Student: How does a nanobody grip a site where greasy and aromatic side chains lie among charged groups and exposed backbone? The target is a DUF982 domain-containing protein from Rhizobium, possibly just one domain of it.

Target sequence: MGKKDIGKFQPVRIKLGGRFRVVRTVHHAYKLMVTEWPIHDGPALYRAEVTCLDAFNDATPAAEVRKKFLVAASEAHLEYVV

Starting nanobody: QVQLVESGGGSVQAGGSLRLSCAASGNTFSINGMGWFRQAPGKEREGVAALNIVIDIAYYADSVKGRFTVSLDNAKNTVYLQMNSLKPEDTALYYCAADTLGFSTRRFERPKADYWGQGTQVTVSA

Folding the sequences together gives this model.
């Protein structure tokens, strides 16, 4: 049993604070949403944050987080590349 | 539901210290952030110090950095605010707050939280 990257998903490149970040994990997506996100409210942001918490508890796959994260990025008018 | 009970407020002269406590009870397993906000008479409520428990980071108002420290005792579901070098402008009603999403920069600055205590008064005389 090797070390696993729990909560890993296909990367998203997202522009935050004027530069691109490569986001590969639930933890990283969550951290960006709570520390660097440009809007403070939004239904997509809320759902993405809840989905991250569910993923930390093994209640949803990391791929679901990626999907919700991209919807939240669109809500916030953030540029991203998949 | 979550209930929050603050304690430790009081009167102190400038330069003094106080330690606030806030015990959480109820469905505390859902809490991913705890912290402190304050409101002076005629002012809007503002964030003082708060923790995001999920990623283990703290937010502080610029006016309290270096003087106040927020900490958590997970075993007791209790958040603390150590307030040193108190100034008259720190006089306010201090509220404990808890959040199910974990605090963010935005939720700290709004301010916004899911649960609020009734507040404890801190008065700092010159």
């Amino acid at each position: 049993m090797g070390k696993k990257d729990i909560g890993k998903f296909q990367p998203v490149r997202i522009k935050l604070g004027g530069r691109f970040r490569v986001v590969r994990t639930v933890h990283h997506a969550y951290k960006l949403m709570v520390t660097e996100w440009p809007i403070h409210d939004g239904p997509a942001l809320y759902r993405a944050e809840v989905t991250c918490l569910d993923a930390f508890n093994d209640a949803t796959p990391a791929a679901e987080v990626r999907k919700k994260f991209l919807v939240a990025a669109s809500e916030a008018h953030l540029e991203y590349v998949v | 539901q979550v209930q929050l009970v603050e304690s430790g407020g009081g009167s102190v002269q400038a330069g003094g210290s106080l330690r606030l406590s806030c015990a959480a009870s109820g469905n505390t397993f859902s809490i991913n952030g705890m912290g402190w906000f304050r409101q002076a008479p005629g002012k809007e409520r503002e964030g003082v110090a708060a923790l995001n428990i999920v990623i283990d980071i703290a937010y502080y108002a610029d006016s309290v950095k270096g003087r106040f420290t927020v900490s958590l005792d997970n075993a007791k579901n209790t958040v603390y605010l150590q307030m040193n070098s108190l100034k008259p402008e720190d006089t306010a009603l201090y509220y404990c707050a808890a959040d199910t999403l974990g605090f963010s920069t935005r939720r700290f600055e709004r301010p916004k939280a899911d649960y609020w205590g009734q507040g404890t008064q801190v008065t700092v005389s010159a």

Tutor: It has to cover the greasy parts while giving the polar ones partners. Every structure and outcome here is a computed prediction, with no assay behind it. Numbering runs sequentially along each chain, not by an antibody scheme, and all mutations are in the binder.

At the start, the binder's CDR2 loop lies against a target helix carrying Tyr30 and Val34. CDR3 meets the same helix, then reaches the target's loop around His40 and another helix carrying Tyr46 and Glu49.

Student: What happens with Thr100 to Lys, Leu101 to Trp and Arg107 to Asn, all in CDR3?

Tutor: The design scores far below the start. Originally, Thr100 grazes target Leu53, Leu101 rests on target Tyr46 and Glu49, and Arg107 forms a salt bridge with that glutamate. The mutant has no reliable placement, so crowding by tryptophan and a lost charge pair are only plausible causes.

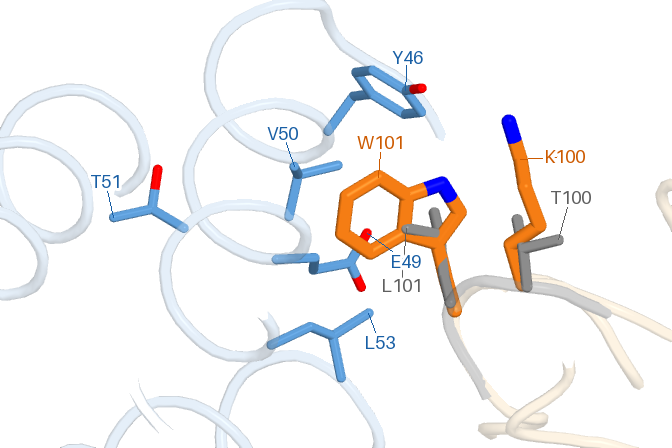
Leu101 to Trp and Thr100 to Lys, laid onto the earlier pose, with old side chains gray, new ones orange, and target residues including Tyr46, Glu49 and Leu53 blue. Each close-up shows one of several predicted models, with close polar atoms joined by dashes; a bond that most other predictions lack is treated as absent in the text.

Student: And Val54 to Tyr and Ile55 to Ser in CDR2, with Arg106 to Thr in CDR3?

Tutor: That is a large predicted loss, with no dependable pose. In the parent sequence, meaning the best so far, Val54 sits against target Tyr30 and Phe56, and Ile55 against target His27, Tyr30 and Lys31. Arg106 lies along target Ile39 and His40 and hydrogen-bonds to the target's Trp37 backbone. The mutations may spoil the fit at either patch.

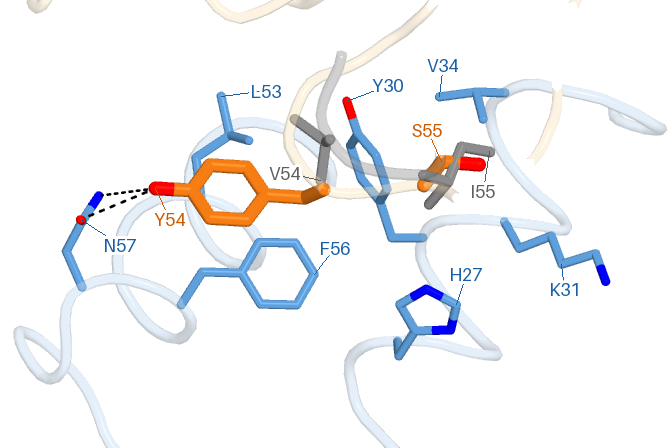
Val54 to Tyr and Ile55 to Ser, near target His27, Tyr30, Lys31 and Phe56.

Student: What about Ser104 to Asp, Thr105 to Leu and Arg110 to Ala in CDR3?

Tutor: The calculation disfavors it. Ser104 touches target Val34, whereas aspartate sits near target Glu49, where like charges probably repel. Leucine loses Thr105's hydrogen bonds to the target backbone at Val34 and Thr35, and alanine loses Arg110's contacts with target His40 and Asp41. The binder shifts, and new contacts with target Met1 and Leu53 apparently fail to compensate.

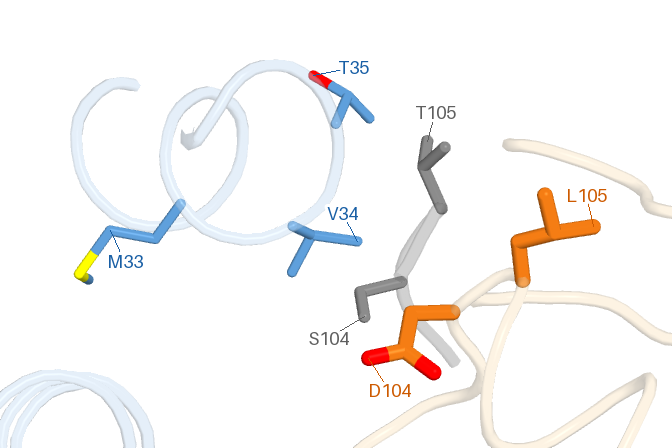
Ser104 to Asp and Thr105 to Leu, beside target Met33, Val34 and Thr35.

Student: How do Asn52 to Asp, Ser104 to Thr and Arg110 to Gln fare?

Tutor: They are far inferior by the score, and the pose is uncertain. Asn52, in CDR2, hydrogen-bonds to target Tyr30. The mutations look modest, but they put a charge there, add a branch beside target Val34 and remove the charge that pairs with target Asp41. Their effects cannot be separated.

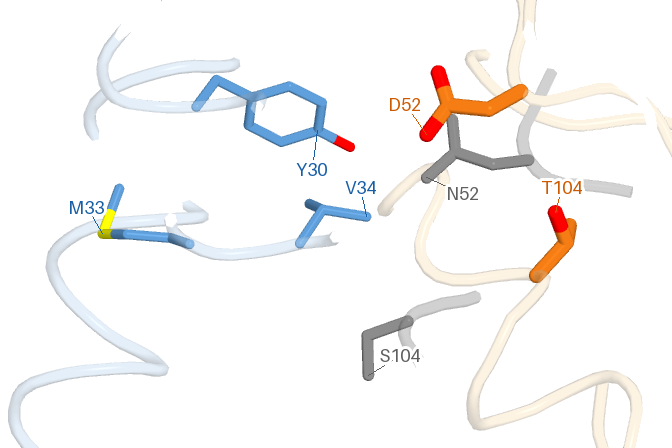
Asn52 to Asp and Ser104 to Thr, with target Tyr30, Met33 and Val34.

Student: What does Ala58 to Leu do alone?

Tutor: It scores about level with the parent sequence, which stays. Neither side chain at this CDR2 position keeps contact with the target, so the extra bulk presumably has nothing to cover.

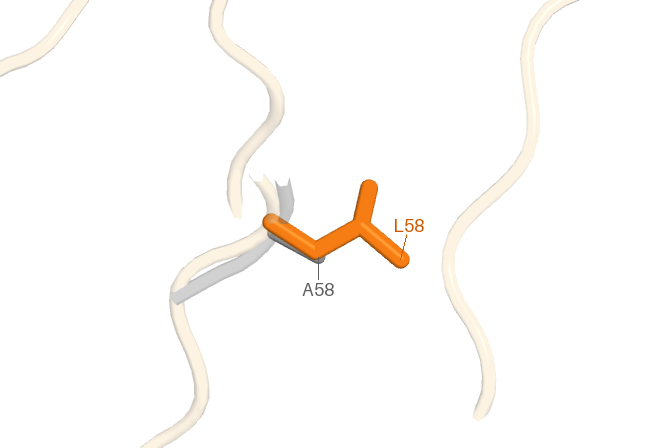
Ala58 to Leu, with no target residue close enough to draw.

Student: And Pro111 to Gly?

Tutor: The score is essentially unchanged, and the mutation is not kept. This CDR3 position has no lasting target contact either way. Binder Arg106 loses its bond to target Trp37 and its contact with target Ile39, which suggests that these are dispensable here.

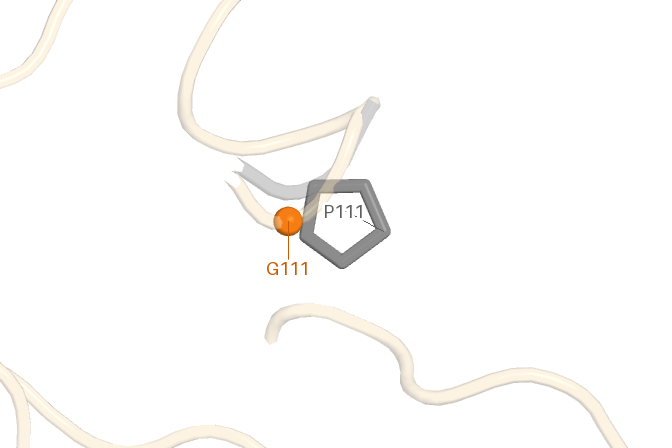
Pro111 to Gly, with no target residue within drawing range.

Student: What comes of Asn32 to Ser, in CDR1?

Tutor: It scores below the parent sequence. Both residues merely brush target Leu53, so the contacts do not explain the loss.

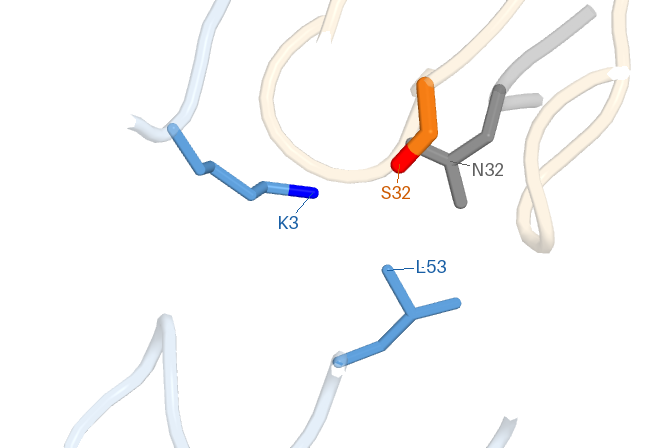
Asn32 to Ser, near target Lys3 and Leu53.

Student: How about Leu101 to Lys by itself?

Tutor: It is strongly disfavored by the calculation. The backbone hydrogen bond to target Tyr30 survives, as does contact with target Tyr46, but packing against target Glu49 goes, along with binder Arg106's bond to target Trp37. Lysine forms no salt bridge with the glutamate. The likely lesson is that this spot suits a branched hydrocarbon, even with an acid next door.

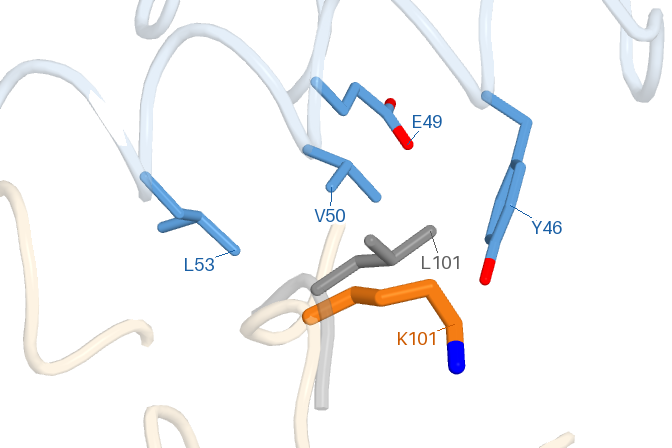
Leu101 to Lys, among target Tyr46, Glu49, Val50 and Leu53.

Student: What of Ile57 to Tyr, Ala58 to Leu and Pro111 to Gly together?

Tutor: This is a predicted gain, and all three enter the parent sequence. In CDR2, Ile57 hardly reaches target Thr35, while the larger tyrosine ring lies against it. Binder Thr105 now packs there too. Leu58 and Gly111 still make no steady contact and are each neutral alone, which points to tyrosine, although a joint effect remains possible.

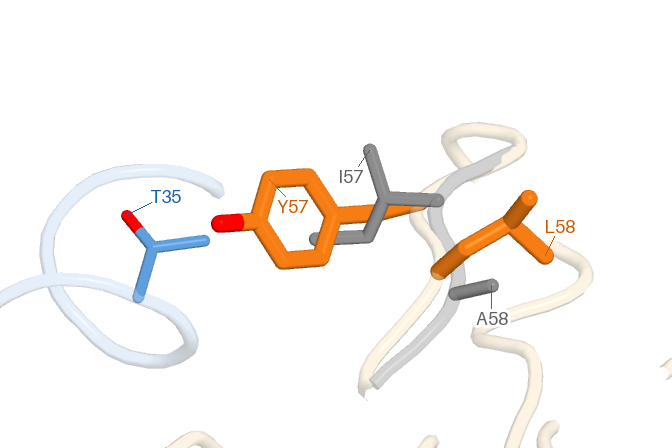
Ile57 to Tyr and Ala58 to Leu, with target Thr35.

Student: From that sequence, what follows from Tyr59 to Trp, Ser104 to Tyr and Arg106 to Ile?

Tutor: The design scores far below it and cannot be placed with confidence. Tyr59, in CDR2, hydrogen-bonds to the backbone of target Val34, and little Ser104 sits against the same residue. Larger rings may not fit there, and isoleucine may fall short of target Pro38, Ile39 and His40, which Arg106 covers.

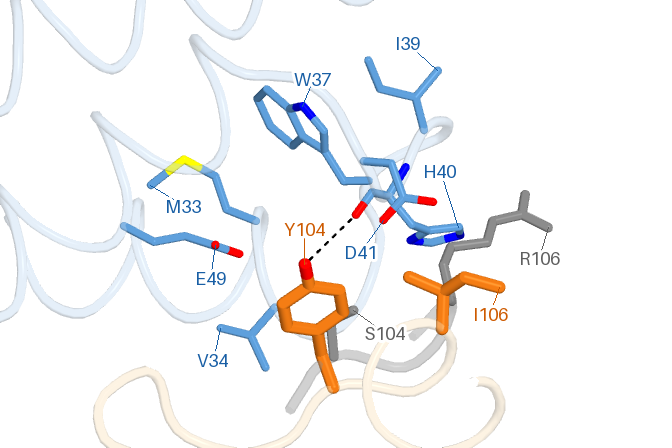
Arg106 to Ile and Ser104 to Tyr, near target Val34, Trp37, Ile39 and His40.

Student: And the single mutation Asn52 to Tyr?

Tutor: A large predicted loss follows. Asparagine offers a compact hydrogen-bonding group to target Tyr30, and with tyrosine no trustworthy pose emerges. Tyrosine can hydrogen-bond too, so its size is the likelier problem.

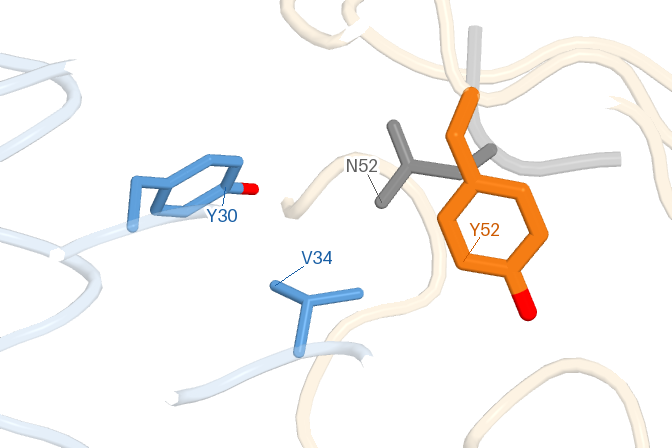
Asn52 to Tyr, beside target Tyr30 and Val34.

Student: What about Asp99 to Asn, Thr105 to Arg and Lys112 to Glu, in CDR3?

Tutor: By the score, that design is far inferior. Arg105 keeps the backbone-to-backbone bond with target Val34 but loses threonine's hydrogen bond and packing at target Thr35. That could account for it. Binder positions 99 and 112 have no stable target contact in either design, though their altered charges may also matter.

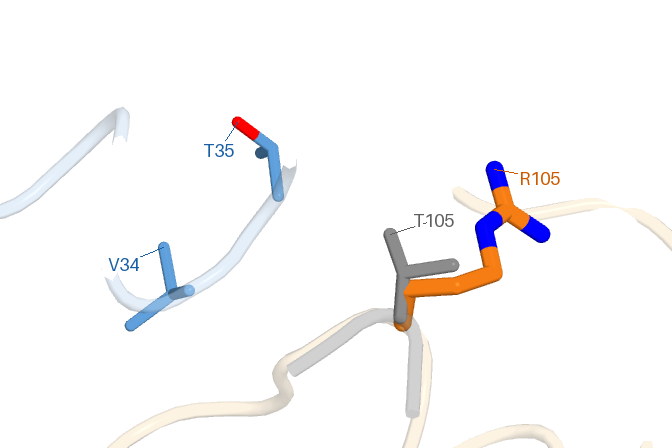
Thr105 to Arg, with target Val34 and Thr35.

Student: Suppose the mutations are Tyr59 to Gly, Leu101 to Phe and Ser104 to Lys?

Tutor: The calculation heavily disfavors them and settles on no pose. Glycine removes the side chain that bonds to target Val34, phenylalanine puts a rigid ring where leucine meets target Tyr46, and lysine replaces a small residue with a long, charged one. Any of these could be responsible.

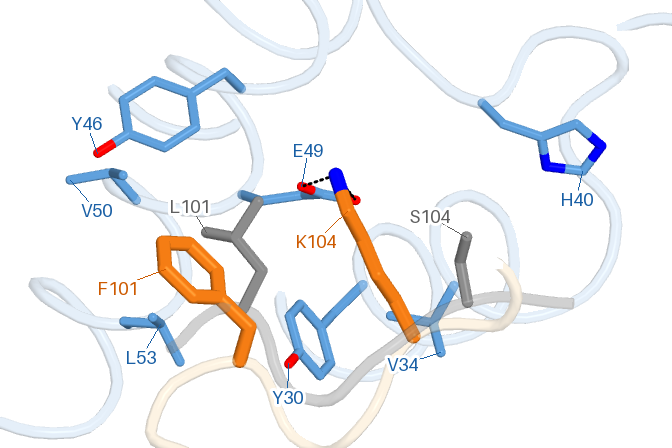
Leu101 to Phe and Ser104 to Lys, near target Tyr30, Val34, Tyr46 and Glu49.

Student: How does a design with Leu101 to Val, Gly102 to Ala and Arg106 to Gln compare?

Tutor: It scores far below the parent sequence, with its placement unresolved. Valine may be too short to reach target Tyr46, and glutamine may cover the target loop less well than arginine. Gly102 only skims target Tyr30, but it could permit a bend in CDR3 that alanine resists.

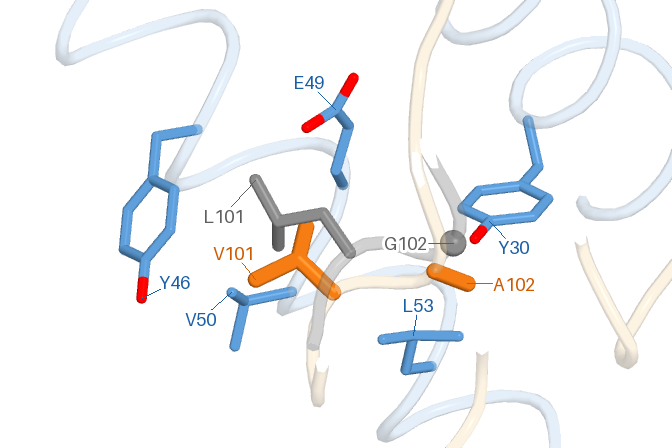
Leu101 to Val and Gly102 to Ala, with target Tyr30, Tyr46 and Glu49.

Student: And Tyr57 to Arg, Thr100 to Val and Arg110 to Tyr?

Tutor: That is a predicted loss. Each position keeps its target neighbor: 57 lies on Thr35, 100 grazes Leu53 and 110 rests on His40. Binder Thr105 does stop packing against target Thr35, hinting at a looser fit, but the contacts explain little beyond that.

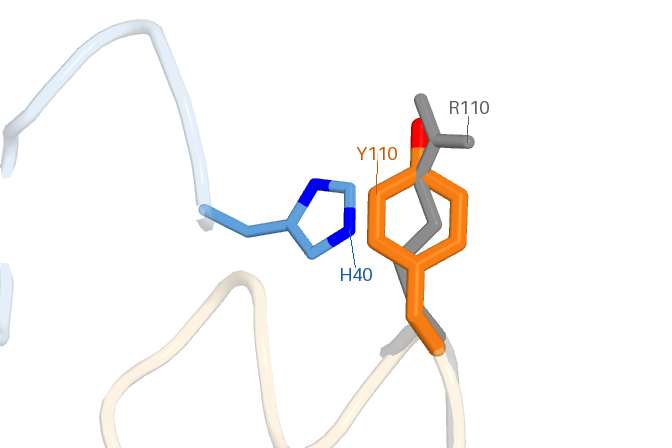
Arg110 to Tyr, beside target His40.

Student: What happens with Tyr57 to Phe, Leu101 to Tyr and Phe103 to Thr?

Tutor: The design is far inferior by the score and lacks a credible pose. Position 57 keeps a ring but loses its hydroxyl, and tyrosine may crowd leucine's place by target Tyr46 and Glu49. Phe103 scarcely meets target Val34, though it might support the shape of CDR3.

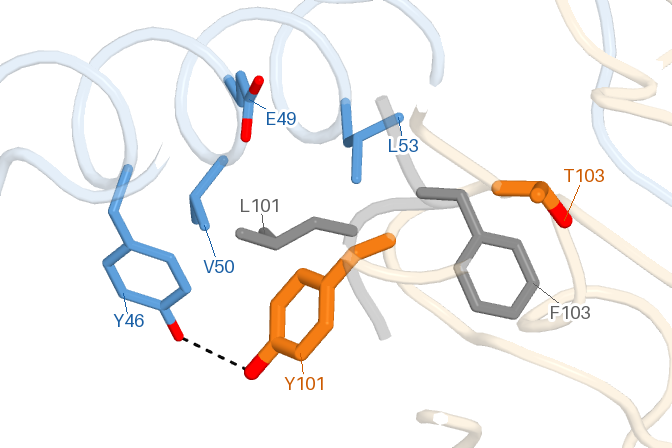
Leu101 to Tyr and Phe103 to Thr, near target Tyr46, Glu49, Val50 and Leu53.

Student: What does Arg106 to Lys do?

Tutor: It scores above the parent sequence and is carried forward. Lysine still lies along target Pro38, Ile39 and His40, without arginine's hydrogen bond to the target's Trp37 backbone. Its slimmer tip may suit this loop while preserving reach and charge, but no new contact accounts for the gain.

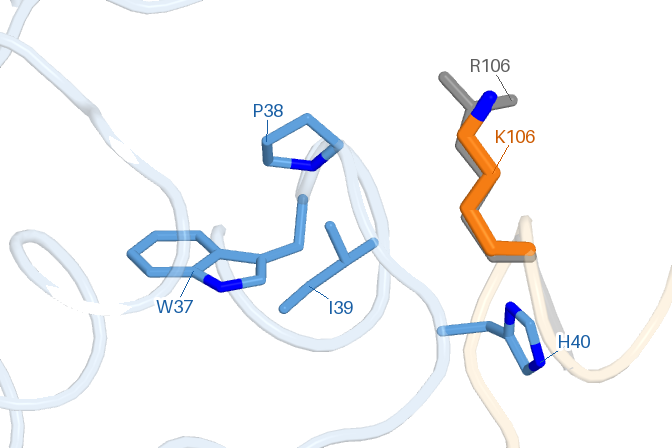
Arg106 to Lys, with target Trp37, Pro38, Ile39 and His40.

Student: How about Tyr59 to Phe, Lys106 to Leu and Arg107 to Ala?

Tutor: These are disfavored by the calculation. Phe59 touches target Val34 but has no hydroxyl to bond to its backbone. Leu106 keeps lysine's loop contacts, while Ala107 gives up the salt bridge to target Glu49 and most contact with target His40. Binder Ile55 gains packing on target Val34, yet that seems not to repay the lost polar interactions.

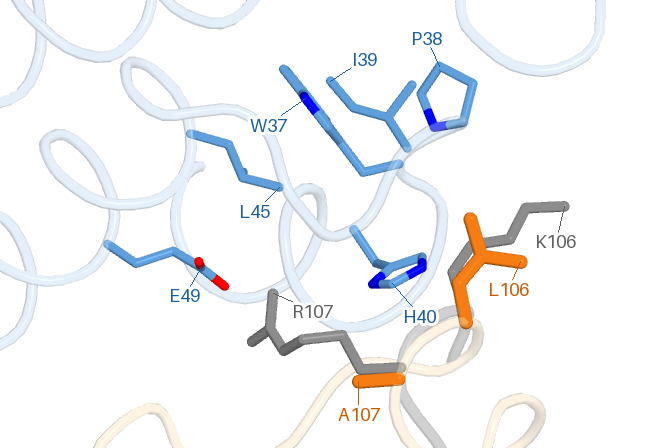
Lys106 to Leu and Arg107 to Ala, near target Pro38, Ile39, His40 and Glu49.

Student: And Asn32 to Arg, Ser104 to Met and Arg107 to Asn?

Tutor: The predicted loss is large, and no pose is convincing. Longer side chains replace those beside target Leu53 and Val34, and asparagine cannot reproduce Arg107's salt bridge with target Glu49. Crowding and lost charge pairing may both contribute.

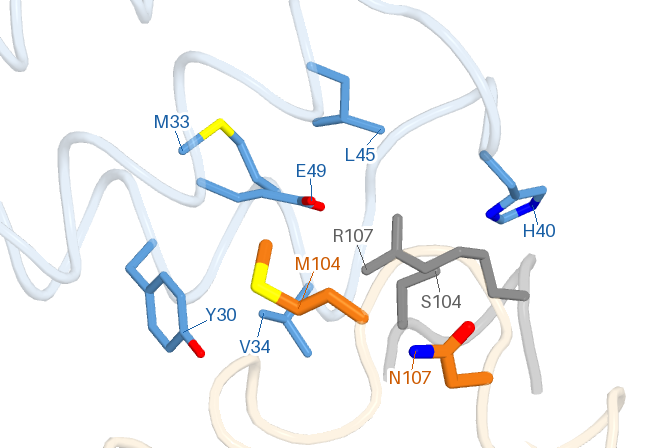
Ser104 to Met and Arg107 to Asn, with target Val34, His40 and Glu49.

Student: Which design is best overall?

Tutor: The one carrying Ile57 to Tyr, Ala58 to Leu, Arg106 to Lys and Pro111 to Gly. It is far superior to the start by the score, and its interface is confidently predicted.

Final sequence: QVQLVESGGGSVQAGGSLRLSCAASGNTFSINGMGWFRQAPGKEREGVAALNIVIDYLYYADSVKGRFTVSLDNAKNTVYLQMNSLKPEDTALYYCAADTLGFSTKRFERGKADYWGQGTQVTVSA

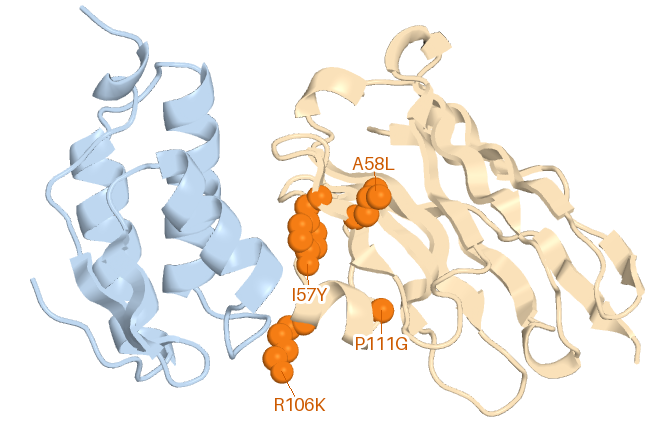
The whole final complex, with the target pale blue, the binder pale orange and side chains that differ from the start as orange spheres.

Student: So what does this target want from a binder?

Tutor: Around target Tyr30, the predictions favor a compact hydrogen-bonding Asn52, with aliphatic Val54 and Ile55 alongside. At target Val34 and Thr35, they favor the ring of Tyr57, the hydroxyl of Tyr59, a small Ser104 and a hydrogen-bonding Thr105. Leucine suits binder position 101, against target Tyr46 and Glu49. Long, positive side chains complete the interface: Lys106, preferred over arginine, along the target loop, Arg110 on target His40, and Arg107 paired with target Glu49.

Single mutations argue against tyrosine at binder position 52, lysine at 101 and serine at 32. Combined mutations warn, less decisively, against rings at 101, bulk or negative charge at 104, longer side chains at 105, and removing the hydroxyl at 59 or the charge at 107. Overall, the predictions favor closely fitted side chains on the helices, with polar partners for the target's exposed backbone and its Glu49.